Interviewer: We start with a nanobody against an archaeal OB domain-containing protein, possibly just one domain of it.

The target sequence is: MTYQFLRAGEIIRGTIQENGSLKTPLRSNIRNVRLVGLITERIDSENQSLPLSFTFLNLEDGSGSVQVRAFGEKKRQMVEAIKIGDAIMVKGEIGKQEERFYVRPKIARKLSFVDELYNRSRTILSYFLRSI

The starting nanobody is: QVQLQESGGGLVQAGGSLRLSCAASGRTSSIIVMGWFRQAPGKEREFVATVARNEDITVYADFVKGRFTLSRDNAKNMVYLQMNSLKPEDTAVYYCGALALIRSGGSWVLQRYWGQGTQVTVSS

The predicted pose of the binder on its target:
Amino acid sequence: MTYQFLRAGEIIRGTIQENGSLKTPLRSNIRNVRLVGLITERIDSENQSLPLSFTFLNLEDGSGSVQVRAFGEKKRQMVEAIKIGDAIMVKGEIGKQEERFYVRPKIARKLSFVDELYNRSRTILSYFLRSI
Amino acid sequence: QVQLQESGGGLVQAGGSLRLSCAASGRTSSIIVMGWFRQAPGKEREFVATVARNEDITVYADFVKGRFTLSRDNAKNMVYLQMNSLKPEDTAVYYCGALALIRSGGSWVLQRYWGQGTQVTVSS
Repeated sequence: MTYQFLRAGEIIRGTIQENGSLKTPLRSNIRNVRLVGLITERIDSENQSLPLSFTFLNLEDGSGSVQVRAFGEKKRQMVEAIKIGDAIMVKGEIGKQEERFYVRPKIARKLSFVDELYNRSRTILSYFLRSI
Repeated sequence: QVQLQESGGGLVQAGGSLRLSCAASGRTSSIIVMGWFRQAPGKEREFVATVARNEDITVYADFVKGRFTLSRDNAKNMVYLQMNSLKPEDTAVYYCGALALIRSGGSWVLQRYWGQGTQVTVSS
């Protein structure tokens, strides 16, 4: 599985093609993405009368924001320890509900300050390598 | 501002089948979960089945035991409940429900919506 390193701003300026992949001004056929950003919002399914468990996060990276949508117990456990204010790396599949882009997470991990710097540098490098 | 409209209820003999439909309208882009609940006379509203809007995740109540199947058509903002092998104890008003993620005062809030219900009566 190969994840493309994207910033949220590139994602939100894209369109979903007929085959379900994302096309942006810079590239096409995007399905699996890697993002790094800060968690600015979190909401969990509670003891609701609609029992289907989920956790949604808002990830912001300075270029824009996307939701991370973790449906089901397995994916909720993946994001359980993530709090508002945490920096995270997320790898997952792009989705869109009407006008809202989101990521279905496959891997999500809290980043220390050093990890955050490292991961942001990898994203910058990825964009640079595509430009040459 | 989500409106839900159920249809497909009626009277059926035990062992029979019915297909319930629920149409969502209004601010449907905010809906993240849809599903079905039921309420028999003198009882609390109980969960039947739910499905995530854009994920392939469906949850059924234990009493369903494979008799009911929930499906959806996101392009039409519809969910369906195929009810097979119906029993007299399935007699109830069936409500469509939706859970929406909206903003209130700058924060995310979960908002629930209900339809008016459709009667299902299973005779022995």

How does it sit?

Designer: All structures and binding outcomes here come from computation, not experiment. Numbering is sequential along each chain, with no antibody scheme. Binder I32, V33, L99, L101 and L110 cover a hydrophobic patch around target I43, F54 and F56. At its edges, binder E55 and R103 form salt bridges with target R104 and E41, respectively. This is our first baseline.

Interviewer: What happens with S30Y and L99M?

Designer: Binder S30 grazes target Q97, and L99 rests on target F54. The pair is computed to be unfavorable. Y30 reaches target R100 and M99 adds target L50, but binder V33, T50 and A52 each lose packing, which may outweigh those gains.

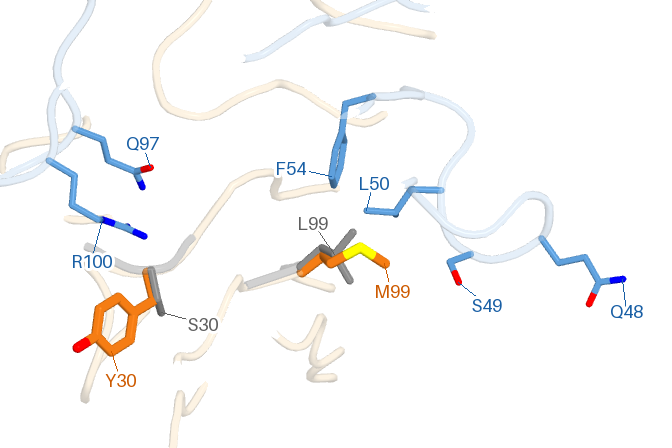
Binder L99M and S30Y near target L50, F54 and R100, with old side chains gray, new ones orange and target residues blue. These views use one predicted model apiece and draw its polar contacts as dashes; the text goes by what most predictions agree on, which may be fewer bonds.

Interviewer: And I32F, N54S, L99Y and L110E?

Designer: Binder I32, L99 and L110 all touch target F54, while N54 lies against target Q97 and Y102. This step is computed to be strongly unfavorable, and no reliable pose emerges. Bulkier rings and a charge may disrupt the hydrophobic patch, but no single mutation can be blamed.

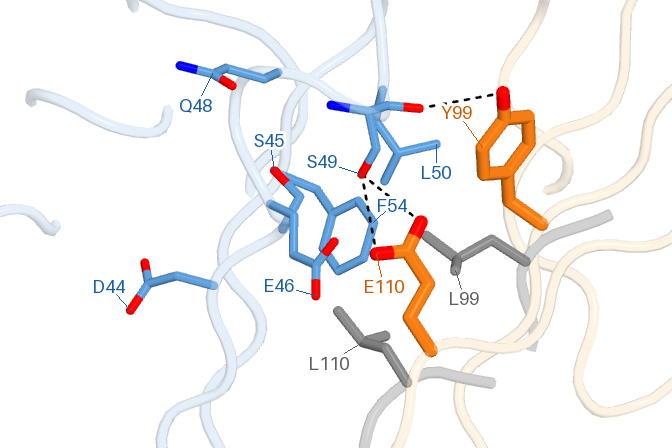
Binder L110E and L99Y near target E46, L50 and F54.

Interviewer: What about T28D with I32D?

Designer: In CDR1, T28 hydrogen-bonds to target E98, and I32 sits on target F54 and F56. The computed result is strongly unfavorable, leaving the binder's placement uncertain. Plausibly, one aspartate repels the glutamate, while the other is costly to strip of water beside aromatic rings.

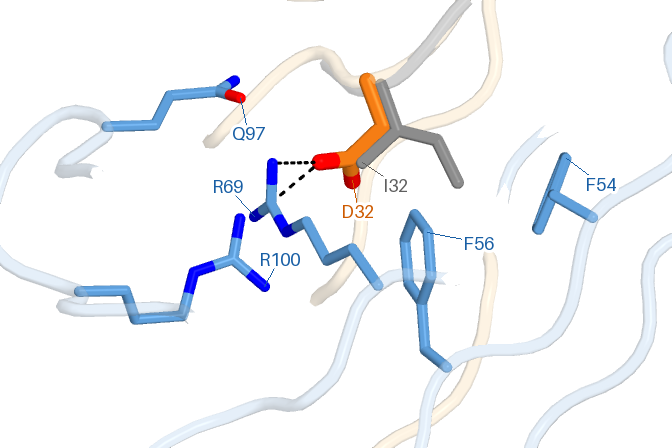
Binder I32D near target F54, F56 and R69.

Interviewer: How do S29H and I32V fare?

Designer: Binder S29 touches target E98 and makes a backbone hydrogen bond with target Q97; I32 covers the two phenylalanines. Together the mutations are computed to be unfavorable. Both new residues keep those contacts, but binder W108 loses its packing on target F56, L57 and N58. The shorter valine may subtly change how the binder sits.

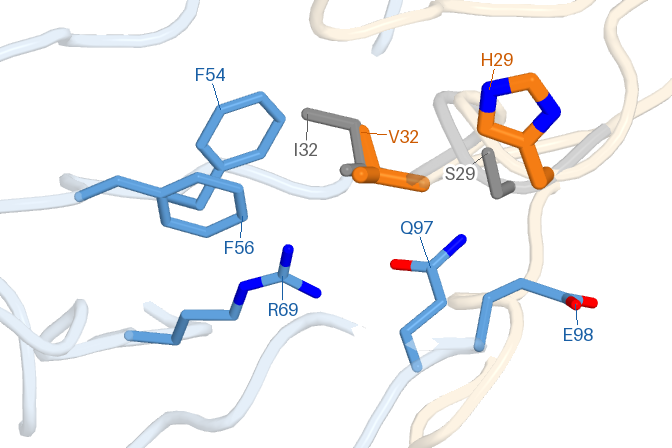
Binder I32V and S29H near target F54, F56, Q97 and E98.

Interviewer: What do T50P and E55Q do?

Designer: In CDR2, T50 touches target L50 and hydrogen-bonds to the backbone of target P51, while E55 pairs with target R104. The change is computed to be highly unfavorable, with no trustworthy pose. Proline removes a hydroxyl and may distort the strand, and glutamine cannot form the salt bridge; either could matter.

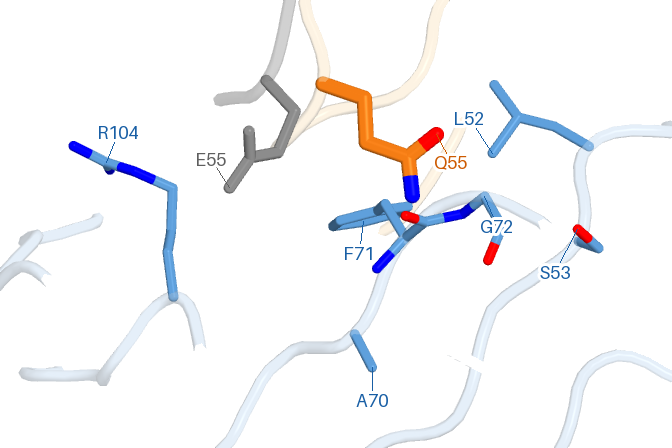
Binder E55Q, laid onto the earlier design's pose, near target F71 and R104.

Interviewer: And A52M, I57V, A98F and L101S?

Designer: Binder A52 and I57 meet target F71, A98 brushes target L50, and L101 covers target I43 and F56. This combination is computed to be very unfavorable, and its contacts cannot be read reliably. Enlarging two alanines may cause crowding, while the other mutations trim hydrophobic surface.

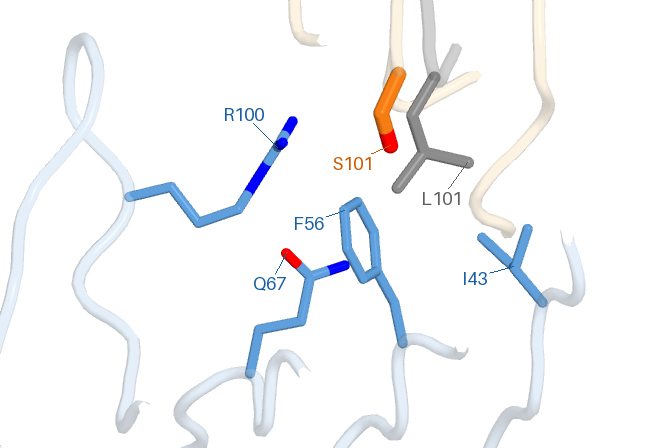
Binder L101S near target I43, F56 and Q67.

Interviewer: What comes of S30D and L99I?

Designer: Binder S30 still skims target Q97, and L99 lies on target F54. This pair is computed to be favorable and becomes the baseline. I99 packs against target L50 instead, while D30 only grazes target R100. Binder N54 and E55 gain hydrogen bonds to the target's K96 backbone and Y102. Branched isoleucine may fit better than leucine or methionine, though position 30 changes too.

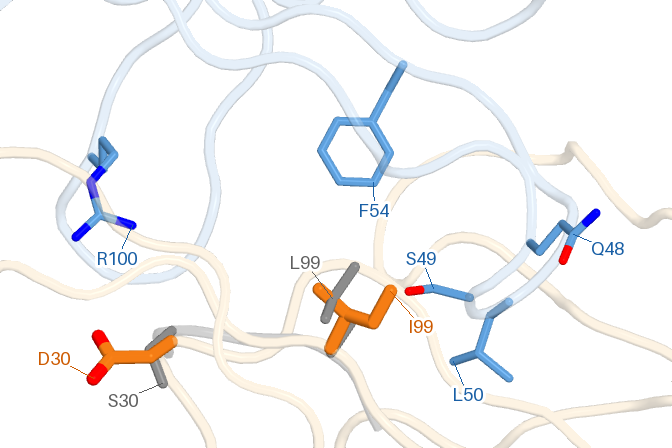
Binder L99I and S30D near target L50, F54 and R100.

Interviewer: How about N54Y with S107R?

Designer: Binder N54 has that bond to target K96 and touches target Q97; S107 has no stable contact. The computed effect is favorable, so both mutations join the baseline. Y54 lies across target Q97 and E98, hydrogen-bonds to E98 and makes a backbone hydrogen bond with target Y102. R107 merely brushes target E41, making the broad tyrosine ring the likelier, though unproven, contributor.

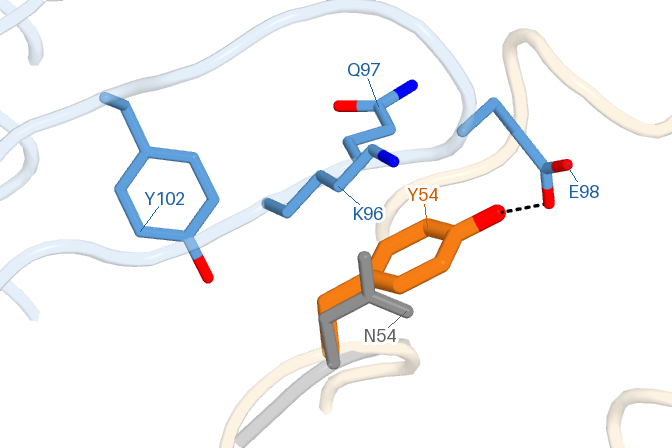
Binder N54Y near target K96, Q97, E98 and Y102.

Interviewer: And Y54F with R112E?

Designer: Binder Y54 bonds to target E98, and R112 forms a salt bridge with target E46. The step is computed to be about neutral, so the baseline stays. The phenylalanine loses target E98 but keeps Q97 and Y102, while binder E112 hydrogen-bonds to target N47. Neither the hydroxyl nor that salt bridge seems essential, although new bonds may compensate.

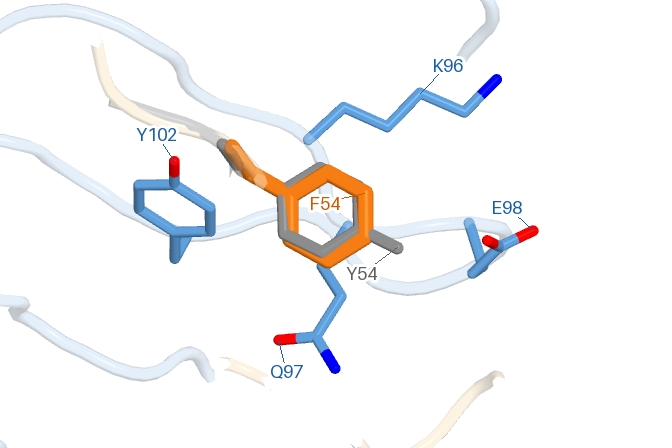
Binder Y54F near target Q97, E98 and Y102.

Interviewer: What about G35Y, Y54L, E55M and R112K?

Designer: Binder G35 grazes target L50, Y54 covers target Q97 and E98, E55 bonds to target Y102 and R104, and R112 pairs with target E46. The set is computed to be strongly unfavorable. Y35 gains packing on target L50, but L54 loses E98, and M55 and K112 lose their salt bridges. Since losing the E46 bridge is tolerated in the previous step, the CDR2 changes or the bulk at position 35 look more suspect.

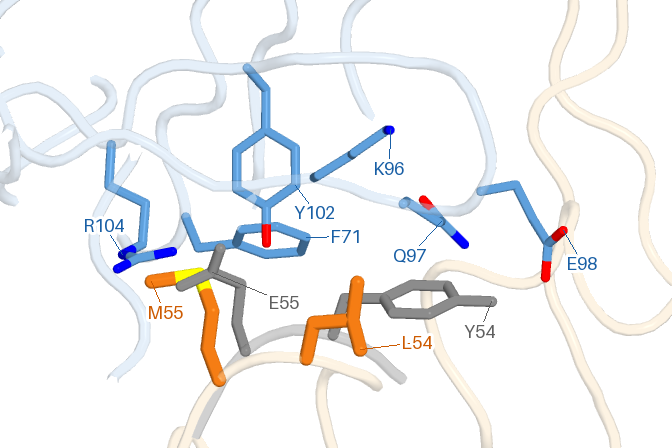
Binder Y54L and E55M near target F71, E98, Y102 and R104.

Interviewer: What happens when I32V accompanies V33Y?

Designer: Binder I32 rests on target F54 and F56, and V33 on target L52. In the computation, the pair is highly unfavorable. Y33 spreads over target L52, F54 and F71, but V32 leaves its phenylalanines, and binder A52 and I57 lose packing. The tyrosine probably displaces its neighbors.

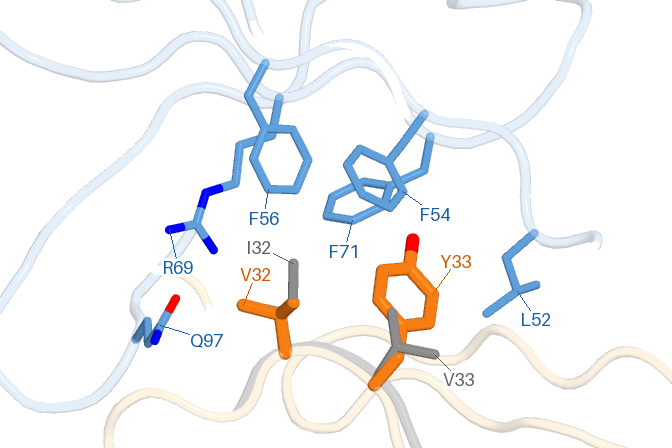
Binder V33Y and I32V near target L52, F54, F56 and F71.

Interviewer: And I32E with T50L?

Designer: Binder I32 covers the same aromatic pair, and T50 touches target L50. This is computed to be very unfavorable. E32 forms salt bridges with target R69 and R100 but loses target F54, and the new leucine shifts to target P51. Binder Y54 also loses its bonds to target E98 and Y102. The added charge pairs apparently cannot repay the disturbed fit.

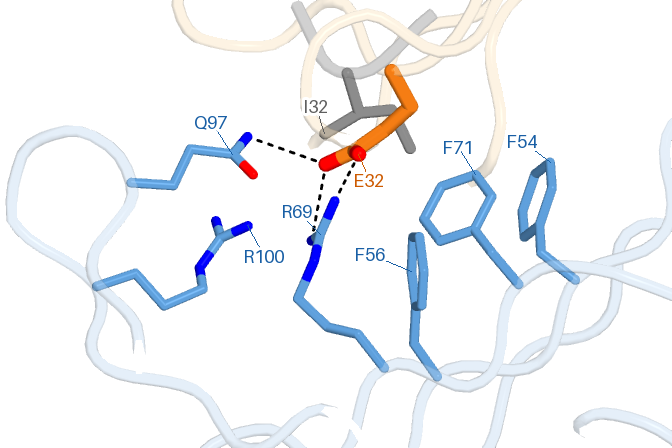
Binder I32E near target F54, F56, R69 and R100.

Interviewer: How do I31V and G106S turn out?

Designer: Binder I31 and G106 only skim target Q97 and E41, respectively. The computed outcome is essentially unchanged, and neither mutation is kept. Their replacements make the same faint contacts, suggesting that these side chains bear little load.

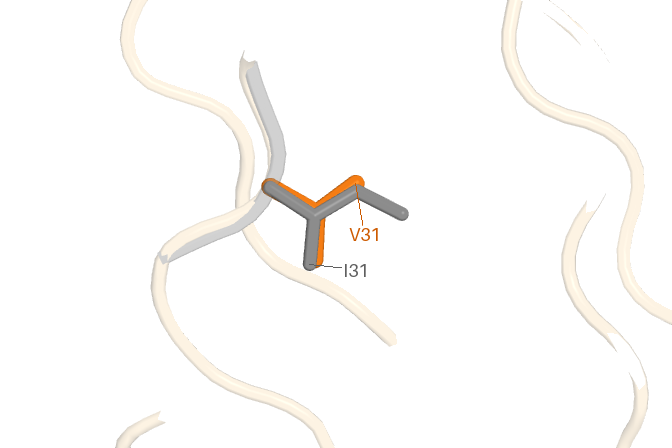
Binder I31V, with no target residue close enough to be drawn.

Interviewer: What about S29G, E55D, R103L and L110E?

Designer: Binder S29 touches target E98, E55 and R103 hold their salt bridges, and L110 covers target I43 and F54. The step is computed to be strongly unfavorable. G29 loses its packing, and both bridges vanish even though D55 keeps its charge, perhaps because aspartate lacks the reach. E110 leaves the hydrophobic patch and approaches the like-charged target E46. Any of these could contribute.

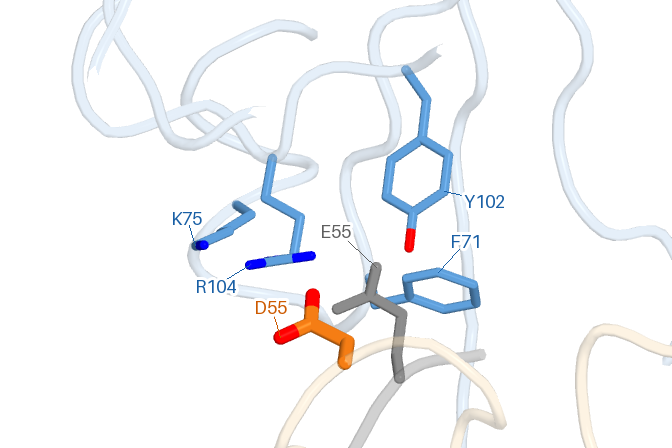
Binder E55D near target F71, Y102 and R104.

Interviewer: And V33A, L101N, Q111L and R112T?

Designer: Binder V33 touches target L52, L101 rests on target F56, Q111 has no stable contact, and R112 pairs with target E46. Together these are computed to be favorable, and all enter the baseline. N101 stays on target F56 while adding a hydrogen bond to target Q67 and a backbone one with target R100. T112 bonds to target N47, A33 just brushes target L52, and L111 makes no lasting contact. Asparagine may suit the patch's polar rim, though its effect is not isolated.

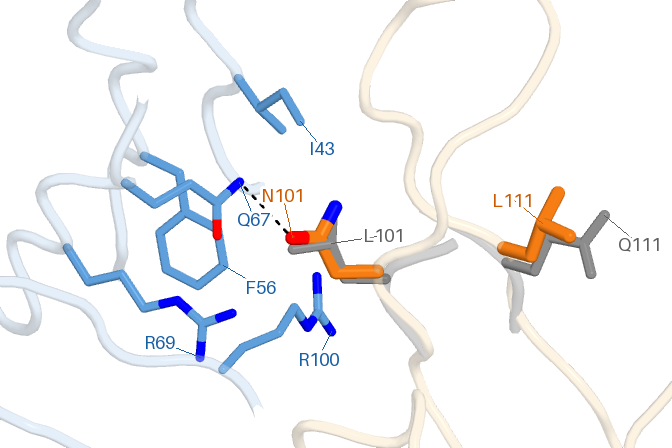
Binder L101N and Q111L, shown with target F56, Q67 and R100.

Interviewer: What do A100L and T112D do?

Designer: Binder A100 has no steady partner, and T112 bonds to target N47. The pair is computed to be roughly neutral, leaving the baseline in place. L100 stays out of contact, D112 loses the bond, and binder I57 and W114 lose some packing. The contacts do not explain why this costs so little.

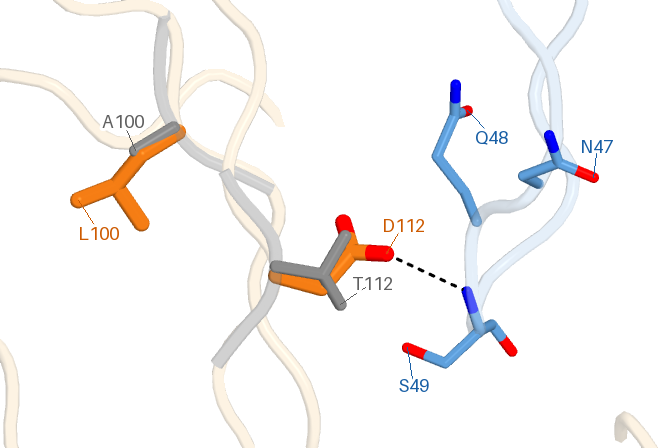
Binder T112D and A100L, shown with target N47, Q48 and S49.

Interviewer: Which design comes out best overall?

Designer: The one carrying S30D, V33A, N54Y, L99I, L101N, S107R, Q111L and R112T. It is computed to be far more favorable than the start, with a confidently predicted interface.

Its sequence is: QVQLQESGGGLVQAGGSLRLSCAASGRTSDIIAMGWFRQAPGKEREFVATVARYEDITVYADFVKGRFTLSRDNAKNMVYLQMNSLKPEDTAVYYCGAIANIRSGGRWVLLTYWGQGTQVTVSS

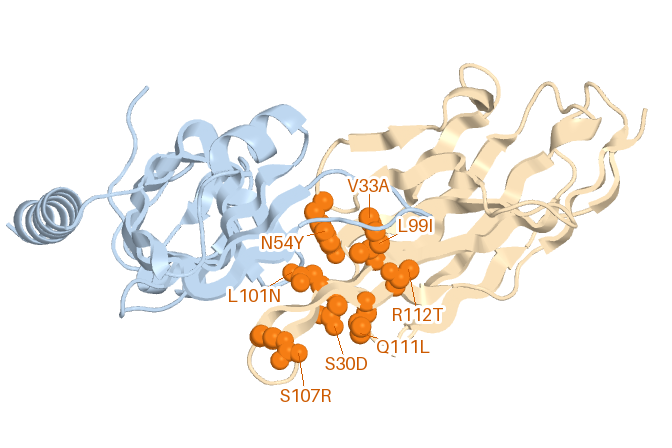
The whole final complex, with the target pale blue, the binder pale orange and side chains that differ from the start as orange spheres.

Interviewer: So what does this target want from a binder?

Designer: The mutations always come in groups, so preferences at single positions are inferences. The predictions favor an aliphatic core: binder I32 on target F54 and F56, L110 on target I43 and F54, I57 on target L52 and F71, and I99 on target L50.

Around that core, they favor an aromatic ring at binder position 54 against target Q97, a glutamate at 55 reaching target Y102 and R104, and an asparagine at 101 between target F56 and Q67. The best design also keeps binder T50 against target L50 and P51, and binder R103 and W108 against target E41. Binder positions 31, 106 and 112 look more tolerant.

The predictions argue against acidic residues at binder positions 32 and 110, shortening I32, replacing T50 or E55, and adding bulk at 33. Extra contacts seem to help little when they dislodge the ones already there.